# Editing a minibinder against a bacterial nucleotidyltransferase

Target, a bacterial nucleotidyltransferase: MARGEKLQRSFEDFKASFEKLNEAVSDTFRAQYKEEIIIEIVTKRFEYTYETLWKLLKELLLEEGVETATPLQCFKEAFKIGLVSQESEEIFPLIVKKRNEIVHIYSADKAYEIYLLIRNSFIPAITAVSKNLQKRIHIS

Starting binder: MSLEELEKLADEYEKGLEKILKKMFAANPSSGGKVSFSEILASLSPDEAKEFRQQFRDFFELMEKIEEKEQ

The predicted pose of the binder on its target:
């Protein structure tokens, strides 16, 4: 697959997963299910969005001559080249740490706390990145 | 500093950052619980905003150090 086609597909994968995540936090969607179910759906869709996002960033960075191996490196390097605004960049290490902690959630209280962080803090940060990515990929 | 010590310190920074984010969420219930990072910074005095941003940058450095030791 040509590099430009792979990048466009990765962008479509990210957009699709992020659209699903935004759906799950909407008032209309949340009204349809018990809170426990919403928490599980939002958390799982966040995991998918996280994966598609950092892999997309890895591909964009590679086109800029920057090789990365980890999500944290992808976010750091994306900040350096302006894919993420200065005001949003600082939340992403917390996103990385929380994503790694999801596999250890064994209490309803912790699950709810992570859900609130995703809904209230992480989605706005990813939205800002999504807008910058939309501009960057359409220019090429 | 050992990997365990770095992870413990990162956990402490994480808890501090989460407390600030939760406080801002509780203060803005009419927003539907969505408080952007720039709204958090705008609600703080200049000195508080500077300290808050430094805490996130220190956390970023800790996460990088942890990753280096895990490789």
């Amino acid at each position: 697959m040509a590099r430009g086609e792979k990048l466009q597909r990765s962008f479509e994968d990210f957009k699709a997963s992020f659209e699903k995540l935004n759906e799950a936090v909407s008032d209309t969607f949340r009204a349809q299910y018990k809170e426990e179910i919403i928490i599980e759906i939002v958390t799982k869709r966040f995991e998918y969005t996280y994966e598609t996002l950092w892999k997309l960033l890895k591909e964009l960075l590679l086109e800029e001559g920057v090789e990365t191996a980890t999500p944290l490196q992808c976010f750091k390097e994306a900040f350096k080249i302006g894919l993420v605004s200065q005001e949003s960049e600082e939340i992403f290490p917390l996103i990385v740490k929380k994503r790694n902690e999801i596999v250890h959630i064994y209490s309803a209280d912790k699950a709810y706390e992570i859900y609130l962080l995703i809904r209230n803090s992480f989605i706005p940060a990813i939205t800002a990145v999504s807008k910058n990515l939309q501009k960057r990929i359409h220019i090429s | 500093m050992s990997l365990e010590e770095l992870e413990k310190l990162a956990d402490e920074y994480e808890k501090g950052l989460e407390k600030i984010l939760k406080k801002m969420f509780a203060a803005n219930p009419s927003s539907g619980g969505k408080v952007s990072f720039s709204e958090i910074l705008a609600s703080l005095s200049p000195d508080e905003a500077k300290e808050f941003r430094q805490q996130f940058r220190d956390f970023f450095e800790l996460m990088e150090k942890i990753e280096e030791k895990e490789q």

All structures and binding outcomes here were predicted from modelled interfaces, and none was measured.

## 1. p.Glu14Tyr and p.Glu18Ile

In binder helix 1, Glu14 lay against target Leu94 and formed salt bridges with Lys97 and Lys98, while Glu18 paired with Lys98 and touched Leu117. Mutant versus parent in predicted binding: a large advantage to the parent, here the starting design. The mutant could not be placed reliably on the target. Lost charge pairing was a plausible cause, though the edits were not separated.

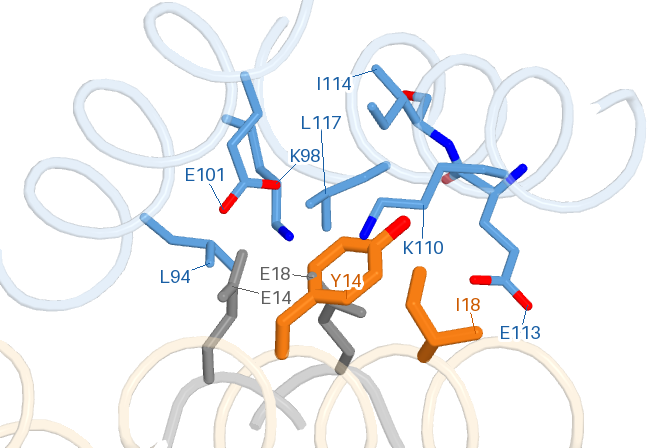
Edits p.Glu14Tyr and p.Glu18Ile near target Leu94, Lys98 and Leu117, with old side chains gray, new ones orange and target residues blue. Throughout, dashed lines are the polar contacts of just the one model drawn; the discussion ignores those that don't recur across predictions.

## 2. p.Val35Ile

Val35, in a binder loop, made a backbone-to-backbone hydrogen bond with target Asn120. Set against the parent, the mutant was about equal in predicted binding and was not kept. Ile35 only grazed Asn120 and Pro124, and binder Phe60 lost contact with target Phe79, at no evident cost.

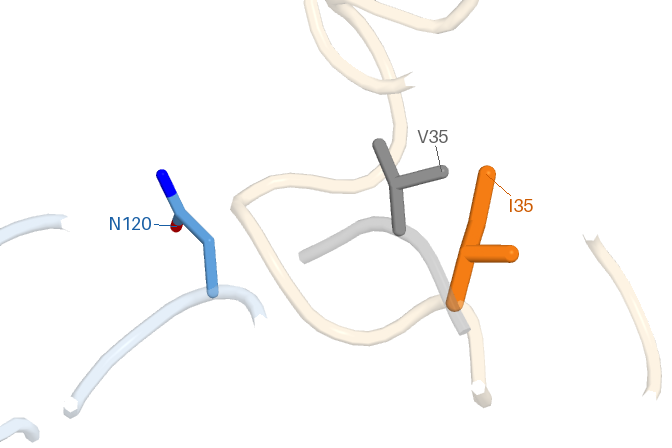
Edit p.Val35Ile beside target Asn120.

## 3. p.Glu14Phe

This edit removed the binder carboxylate that paired with target Lys97 and Lys98 and sat near the like-charged Glu101. Predicted annotation: strongly affinity-reducing. No dependable bound arrangement emerged. An aromatic ring apparently could not replace the salt bridges, even with binder Glu18 intact.

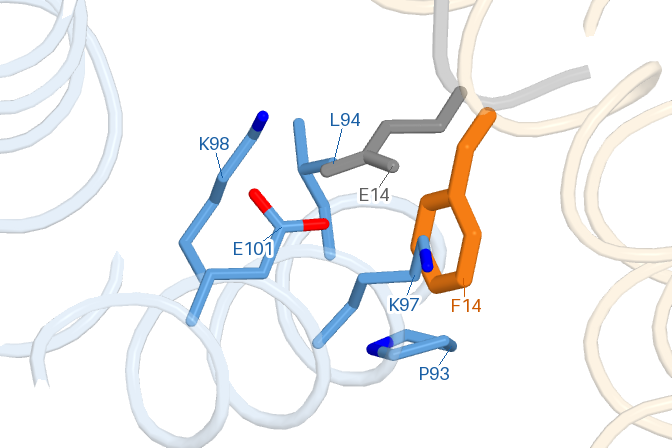
Edit p.Glu14Phe among target Leu94, Lys97, Lys98 and Glu101.

## 4. p.Phe60His

Phe60, in binder helix 3, rested against target Leu72, Lys76, Phe79 and Pro93. Once histidine was introduced, the design was predicted to bind neither more tightly nor more weakly, so the parent stayed. His60 kept only Lys76 and Pro93, but binder Ser38 reached target Glu87 and binder Phe56 reached Leu94, possibly compensating for the smaller ring.

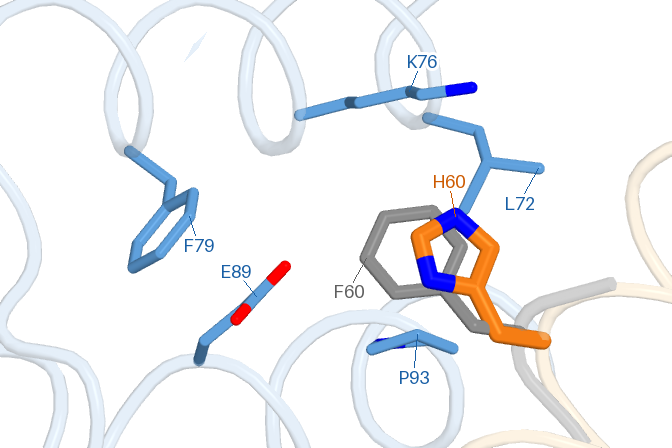
Edit p.Phe60His with target Leu72, Lys76, Phe79 and Pro93.

## 5. p.Phe60Trp

The same binder phenylalanine, on target Leu72, Lys76, Phe79 and Pro93, became tryptophan. In modelled binding against the parent, the advantage went to the mutant, which became the new parent. Trp60 gave up Leu72, held the other contacts and added Phe75 and Phe92. The broader indole probably covered this largely hydrophobic patch more fully.

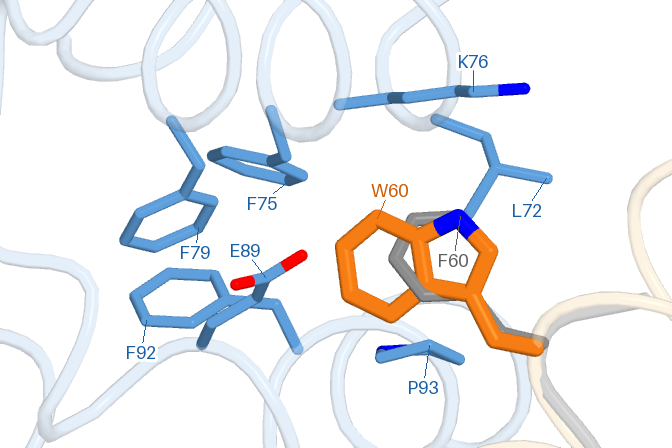
Edit p.Phe60Trp with target Leu72, Phe75, Lys76, Phe79, Phe92 and Pro93.

## 6. p.Glu18Arg and p.Leu21Phe

Binder Glu18 paired with target Lys98 and touched Leu117; Leu21, a helical turn away, touched target Ile91. Compared with the parent, the mutant showed far inferior predicted binding. Arg18 kept Leu117 but traded Lys98 for a salt bridge with Glu113. Phe21 touched Ile91 and Leu94, and binder Glu64 gained target Leu72. A positive charge near Lys98, the bulkier ring, or both may have outweighed these gains.

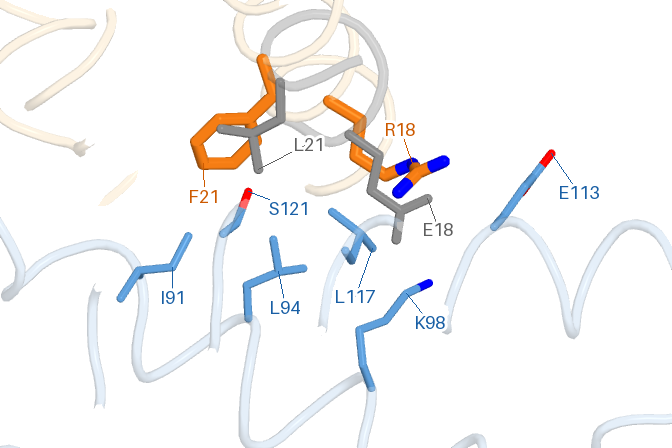
Edits p.Glu18Arg and p.Leu21Phe near target Ile91, Leu94, Lys98, Glu113 and Leu117.

## 7. p.Phe25Ile

Phe25, in binder helix 1, lay across target Asn120 and Ser121. The edit was annotated as affinity-neutral in the prediction and was not carried forward. Ile25 retained Asn120 alone, suggesting that a smaller hydrophobic side chain sufficed there in this parent.

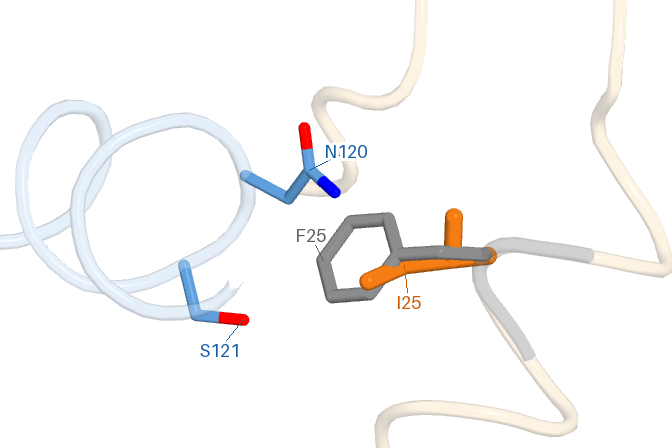
Edit p.Phe25Ile beside target Asn120 and Ser121.

## 8. p.Leu21Val

Binder Leu21 leaned on target Ile91. With valine in its place, the design became a much weaker predicted binder. Val21 lost Ile91 and only brushed Leu117 and Ser121. The shorter, beta-branched side chain probably lacked the reach to pack well, and valine also suits helices less than leucine does.

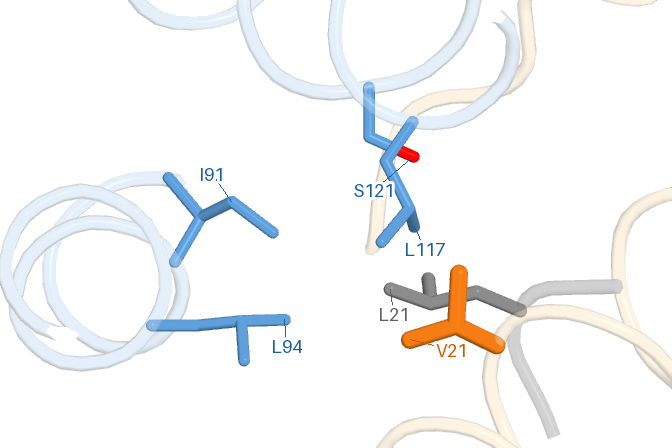
Edit p.Leu21Val among target Ile91, Leu94, Leu117 and Ser121.

## 9. p.Phe56Asp

Phe56, in binder helix 3, covered target Glu90 and Ile91. Aspartate versus the parent in computed binding: a wide advantage to the parent. The modelled complex was too uncertain for contacts to be read. The edit likely both removed nonpolar packing and placed a negative charge beside Glu90.

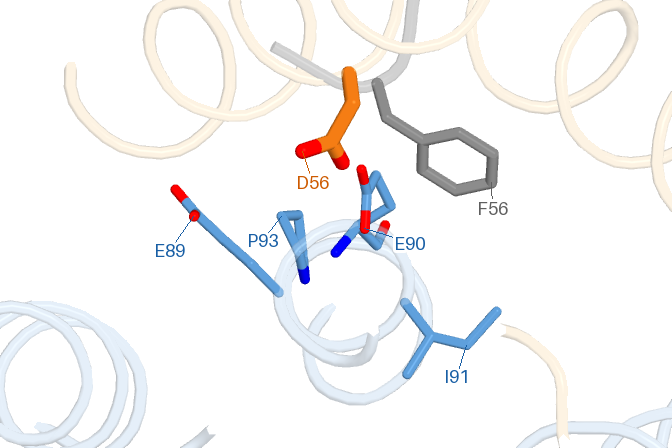
Edit p.Phe56Asp near target Glu89, Glu90, Ile91 and Pro93.

## 10. p.Lys22His and p.Trp60Glu

In the parent, binder Lys22 made only glancing contact with target Glu113, whereas Trp60 sat among target Phe75, Lys76, Phe79, Phe92 and Pro93. Set beside the parent, the mutant was far inferior in predicted binding and had no trustworthy placement. A carboxylate in the aromatic patch seemed the likelier cause, but a contribution from His22 could not be excluded.

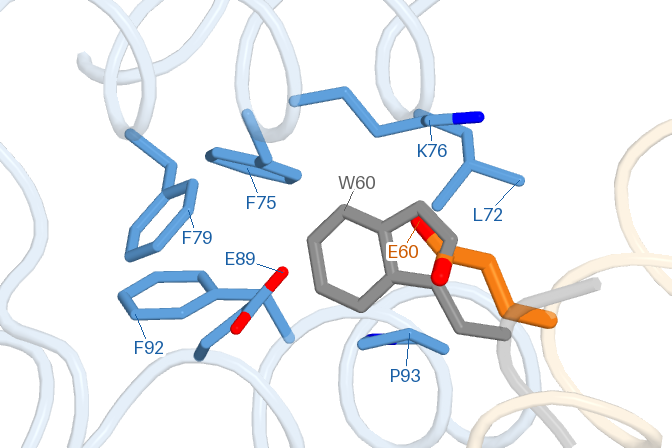
Edit p.Trp60Glu with target Phe75, Lys76, Phe79, Phe92 and Pro93.

## 11. p.Phe25Pro and p.Phe59Met

Binder Phe25 touched target Asn120 and Ser121, and Phe59, in helix 3, touched target Pro93, Leu94 and Lys97. Predicted annotation for the pair: strongly affinity-reducing. Met59 kept the same partners, while Pro25 made no lasting contact. Proline may have disturbed helix 1, although methionine could also have packed less well than the ring it replaced.

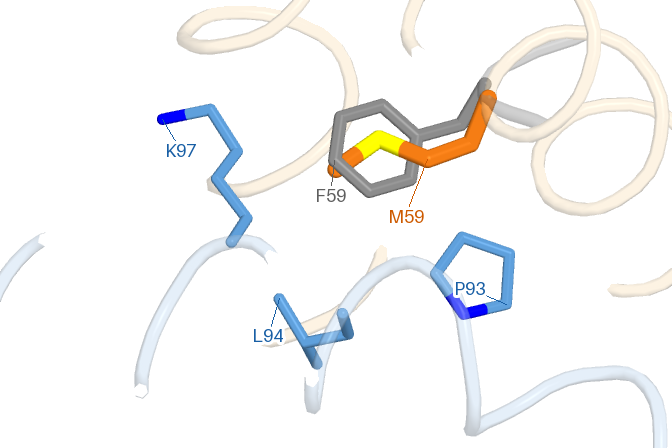
Edit p.Phe59Met against target Pro93, Leu94 and Lys97.

## 12. p.Glu67Lys

Glu67, late in binder helix 3, hydrogen-bonded to target Thr70 and lay against Thr70 and Leu72. Once lysine was introduced, modelled binding became much weaker. Lys67 still touched Thr70 but lost the hydrogen bond and Leu72. The site appeared to favor a hydrogen-bond acceptor, which the lysine side chain could not supply.

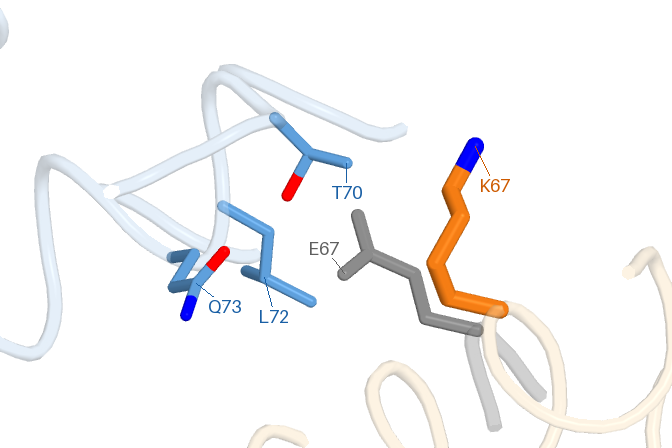
Edit p.Glu67Lys near target Thr70, Leu72 and Gln73.

## 13. p.Glu14Gln

Binder Glu14, salt-bridged to target Lys97 and Lys98 near Glu101, was exchanged for its neutral amide. Mutant versus parent in predicted binding: the parent led by a large margin. Gln14 still lay against Leu94 and both lysines, and it hydrogen-bonded to Lys97 and Glu101. Since shape was nearly preserved, the negative charge itself seemed to matter, consistent with the tyrosine and phenylalanine mutants.

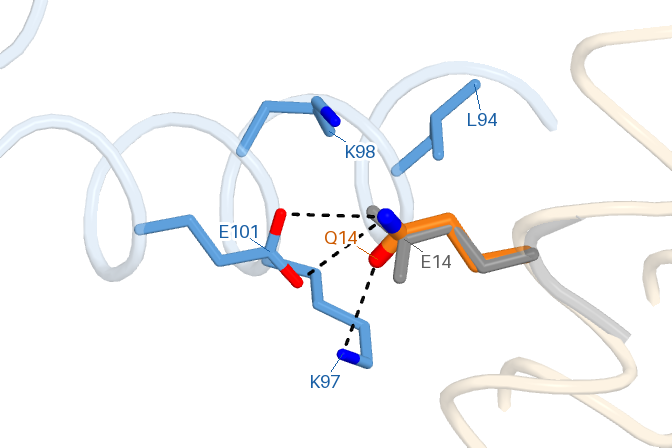
Edit p.Glu14Gln among target Leu94, Lys97, Lys98 and Glu101.

## 14. p.Leu21Met

Binder Leu21, in contact with target Ile91, was given a longer, unbranched side chain. Against the parent, the mutant's computed binding was inferior. Met21 touched Ile91, Leu94 and Leu117, and the backbone of binder Gly33 gained a hydrogen bond to target Asn120. These added contacts did not explain the decline; leucine's shape may simply have fitted better than the alternatives.

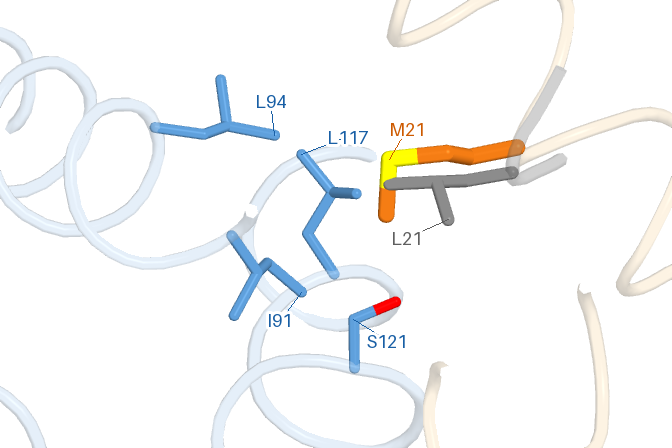
Edit p.Leu21Met among target Ile91, Leu94, Leu117 and Ser121.

## 15. p.Leu17Ile and p.Lys34Gln

Neither Leu17, in binder helix 1, nor Lys34, in the loop, touched the target consistently. The pair was annotated as affinity-enhancing in the prediction, and both edits entered the parent. Gln34 hydrogen-bonded to the backbone of target Arg119 and rested on Asn120 and Pro124, while Ile17 skimmed Leu94. Binder Phe25 gained target Leu117, and binder Glu18 stopped packing against Lys98 but kept the salt bridge. Anchoring of the loop was a plausible reason, though neither edit was tested alone.

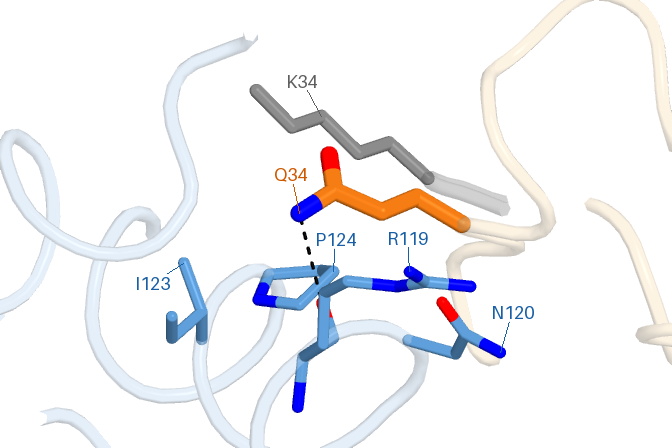
Edit p.Lys34Gln with target Arg119, Asn120, Ile123 and Pro124.

## 16. p.Glu18Ala

Binder Glu18 still paired with target Lys98 and touched Leu117. Once it was cut back to alanine, the design was expected to bind far more weakly. Ala18 had no persistent contact, and new packing between binder Phe37 and target Glu87 did not compensate. As the isoleucine and arginine double mutants had hinted, this position probably needed an acid able to reach Lys98.

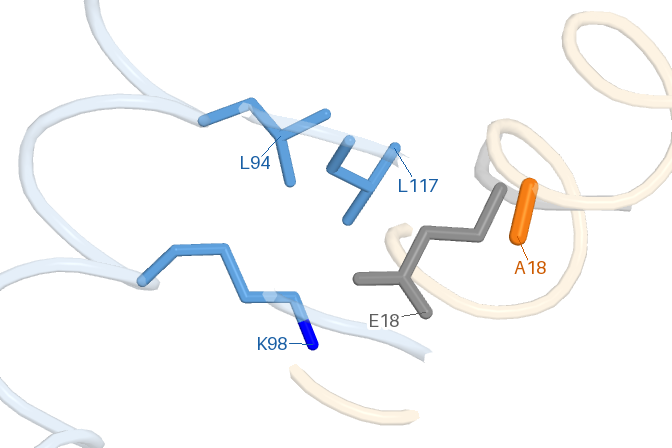
Edit p.Glu18Ala near target Leu94, Lys98 and Leu117.

## 17. p.Ile17Met

Binder Ile17 made only marginal contact with target Leu94. Methionine versus the parent in predicted binding: advantage to the mutant, which became the parent. Met17 itself still only skimmed Leu94. Elsewhere, binder Leu21, Lys22 and Phe25 gained packing against target Leu117, Glu113 and Leu116, respectively, while binder Trp60 lost Phe92. The benefit was probably indirect, perhaps through a small shift in how helix 1 sat.

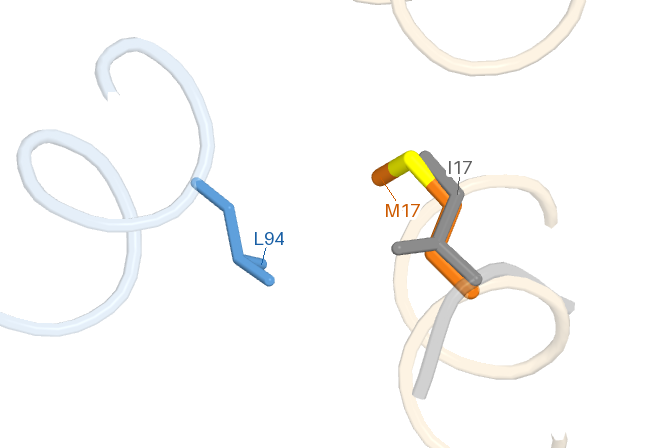
Edit p.Ile17Met beside target Leu94.

## 18. p.Val35Leu

Binder Val35 held target Asn120 through a hydrogen bond between their backbones. Set against the parent, the leucine mutant was far inferior in modelled binding. That bond survived, but binder Phe25 lost target Leu116 and Leu117, and the backbone of binder Gly32 lost its hydrogen bond to Arg119. Leucine, which lacks the beta branch of valine and the previously tolerated isoleucine, may have reshaped the loop.

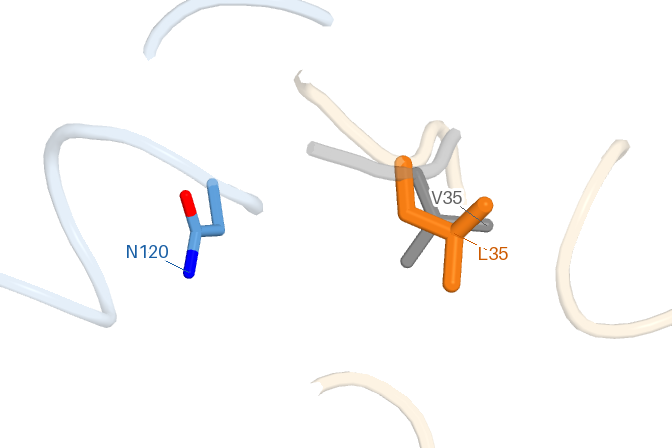
Edit p.Val35Leu beside target Asn120.

## 19. p.Phe25Ile and p.Val35Leu

Binder Phe25 now spanned target Leu116, Leu117, Asn120 and Ser121, and Val35 bonded to the Asn120 backbone. Predicted annotation: affinity-reducing, so the parent stayed. Leu35 kept the backbone bond, but Ile25 touched only Asn120. Binder Leu21 and Lys22 lost their packing against target Leu117 and Glu113, and binder Gly32 lost its bond to Arg119. The penalty was milder than for p.Val35Leu alone, possibly because a smaller residue at position 25 left more room for leucine.

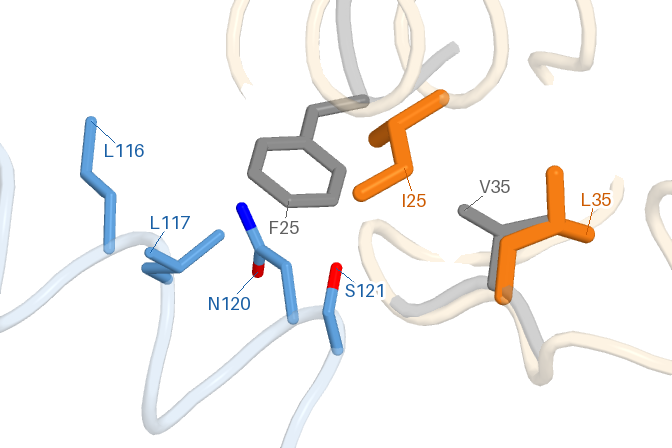
Edits p.Phe25Ile and p.Val35Leu with target Leu116, Leu117, Asn120 and Ser121.

## The resulting design

Best design overall: MSLEELEKLADEYEKGMEKILKKMFAANPSSGGQVSFSEILASLSPDEAKEFRQQFRDFWELMEKIEEKEQ

It carried p.Leu17Met (by way of isoleucine), p.Lys34Gln and p.Phe60Trp. Its predicted binding was far better than that of the starting design, and its interface was modelled with confidence.

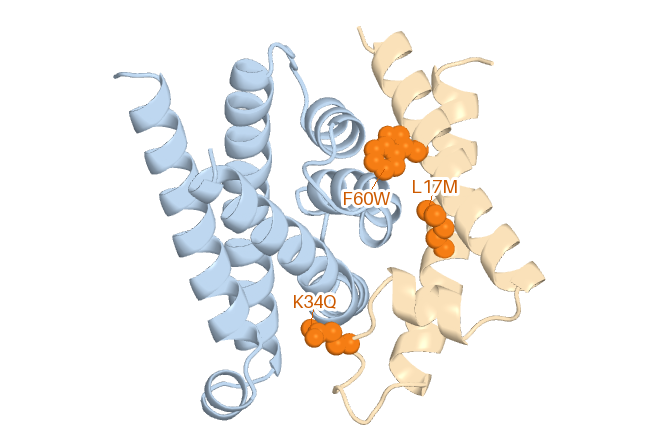
The whole final complex, with the target pale blue, the binder pale orange and side chains that differ from the start as orange spheres.

## What this target wants from a binder

On binder helix 1, the predictions favored glutamates at positions 14 and 18, facing the basic patch of target Lys97 and Lys98. They also favored leucine at 21, near target Ile91 and Leu117, and methionine at 17, which seemed to act through its neighbors. Position 25 suited a hydrophobic side chain.

On helix 3, they favored tryptophan at 60 against target Lys76, Phe79 and Pro93, phenylalanine at 56 over Glu90 and Ile91, and glutamate at 67 for Thr70. Binder Phe59 also lay in the interface but was never edited alone. The salt bridges from binder Asp11 to target Lys97, Arg53 and Arg57 to Glu90, and Glu64 to Lys76 went untested. In the loop, the favored design had glutamine at 34, bonded to the backbone of target Arg119, and a beta-branched residue at 35.

The predictions argued against neutralizing binder position 14 or 18, reversing the charge at 67, putting aspartate at 56 or leucine at 35, and shortening or lengthening Leu21. Proline at 25 and glutamate at 60 also looked unfavorable, though each was seen only in a double mutant. Extra contacts alone did not ensure better predicted binding; matching charge and side-chain shape appeared to matter more.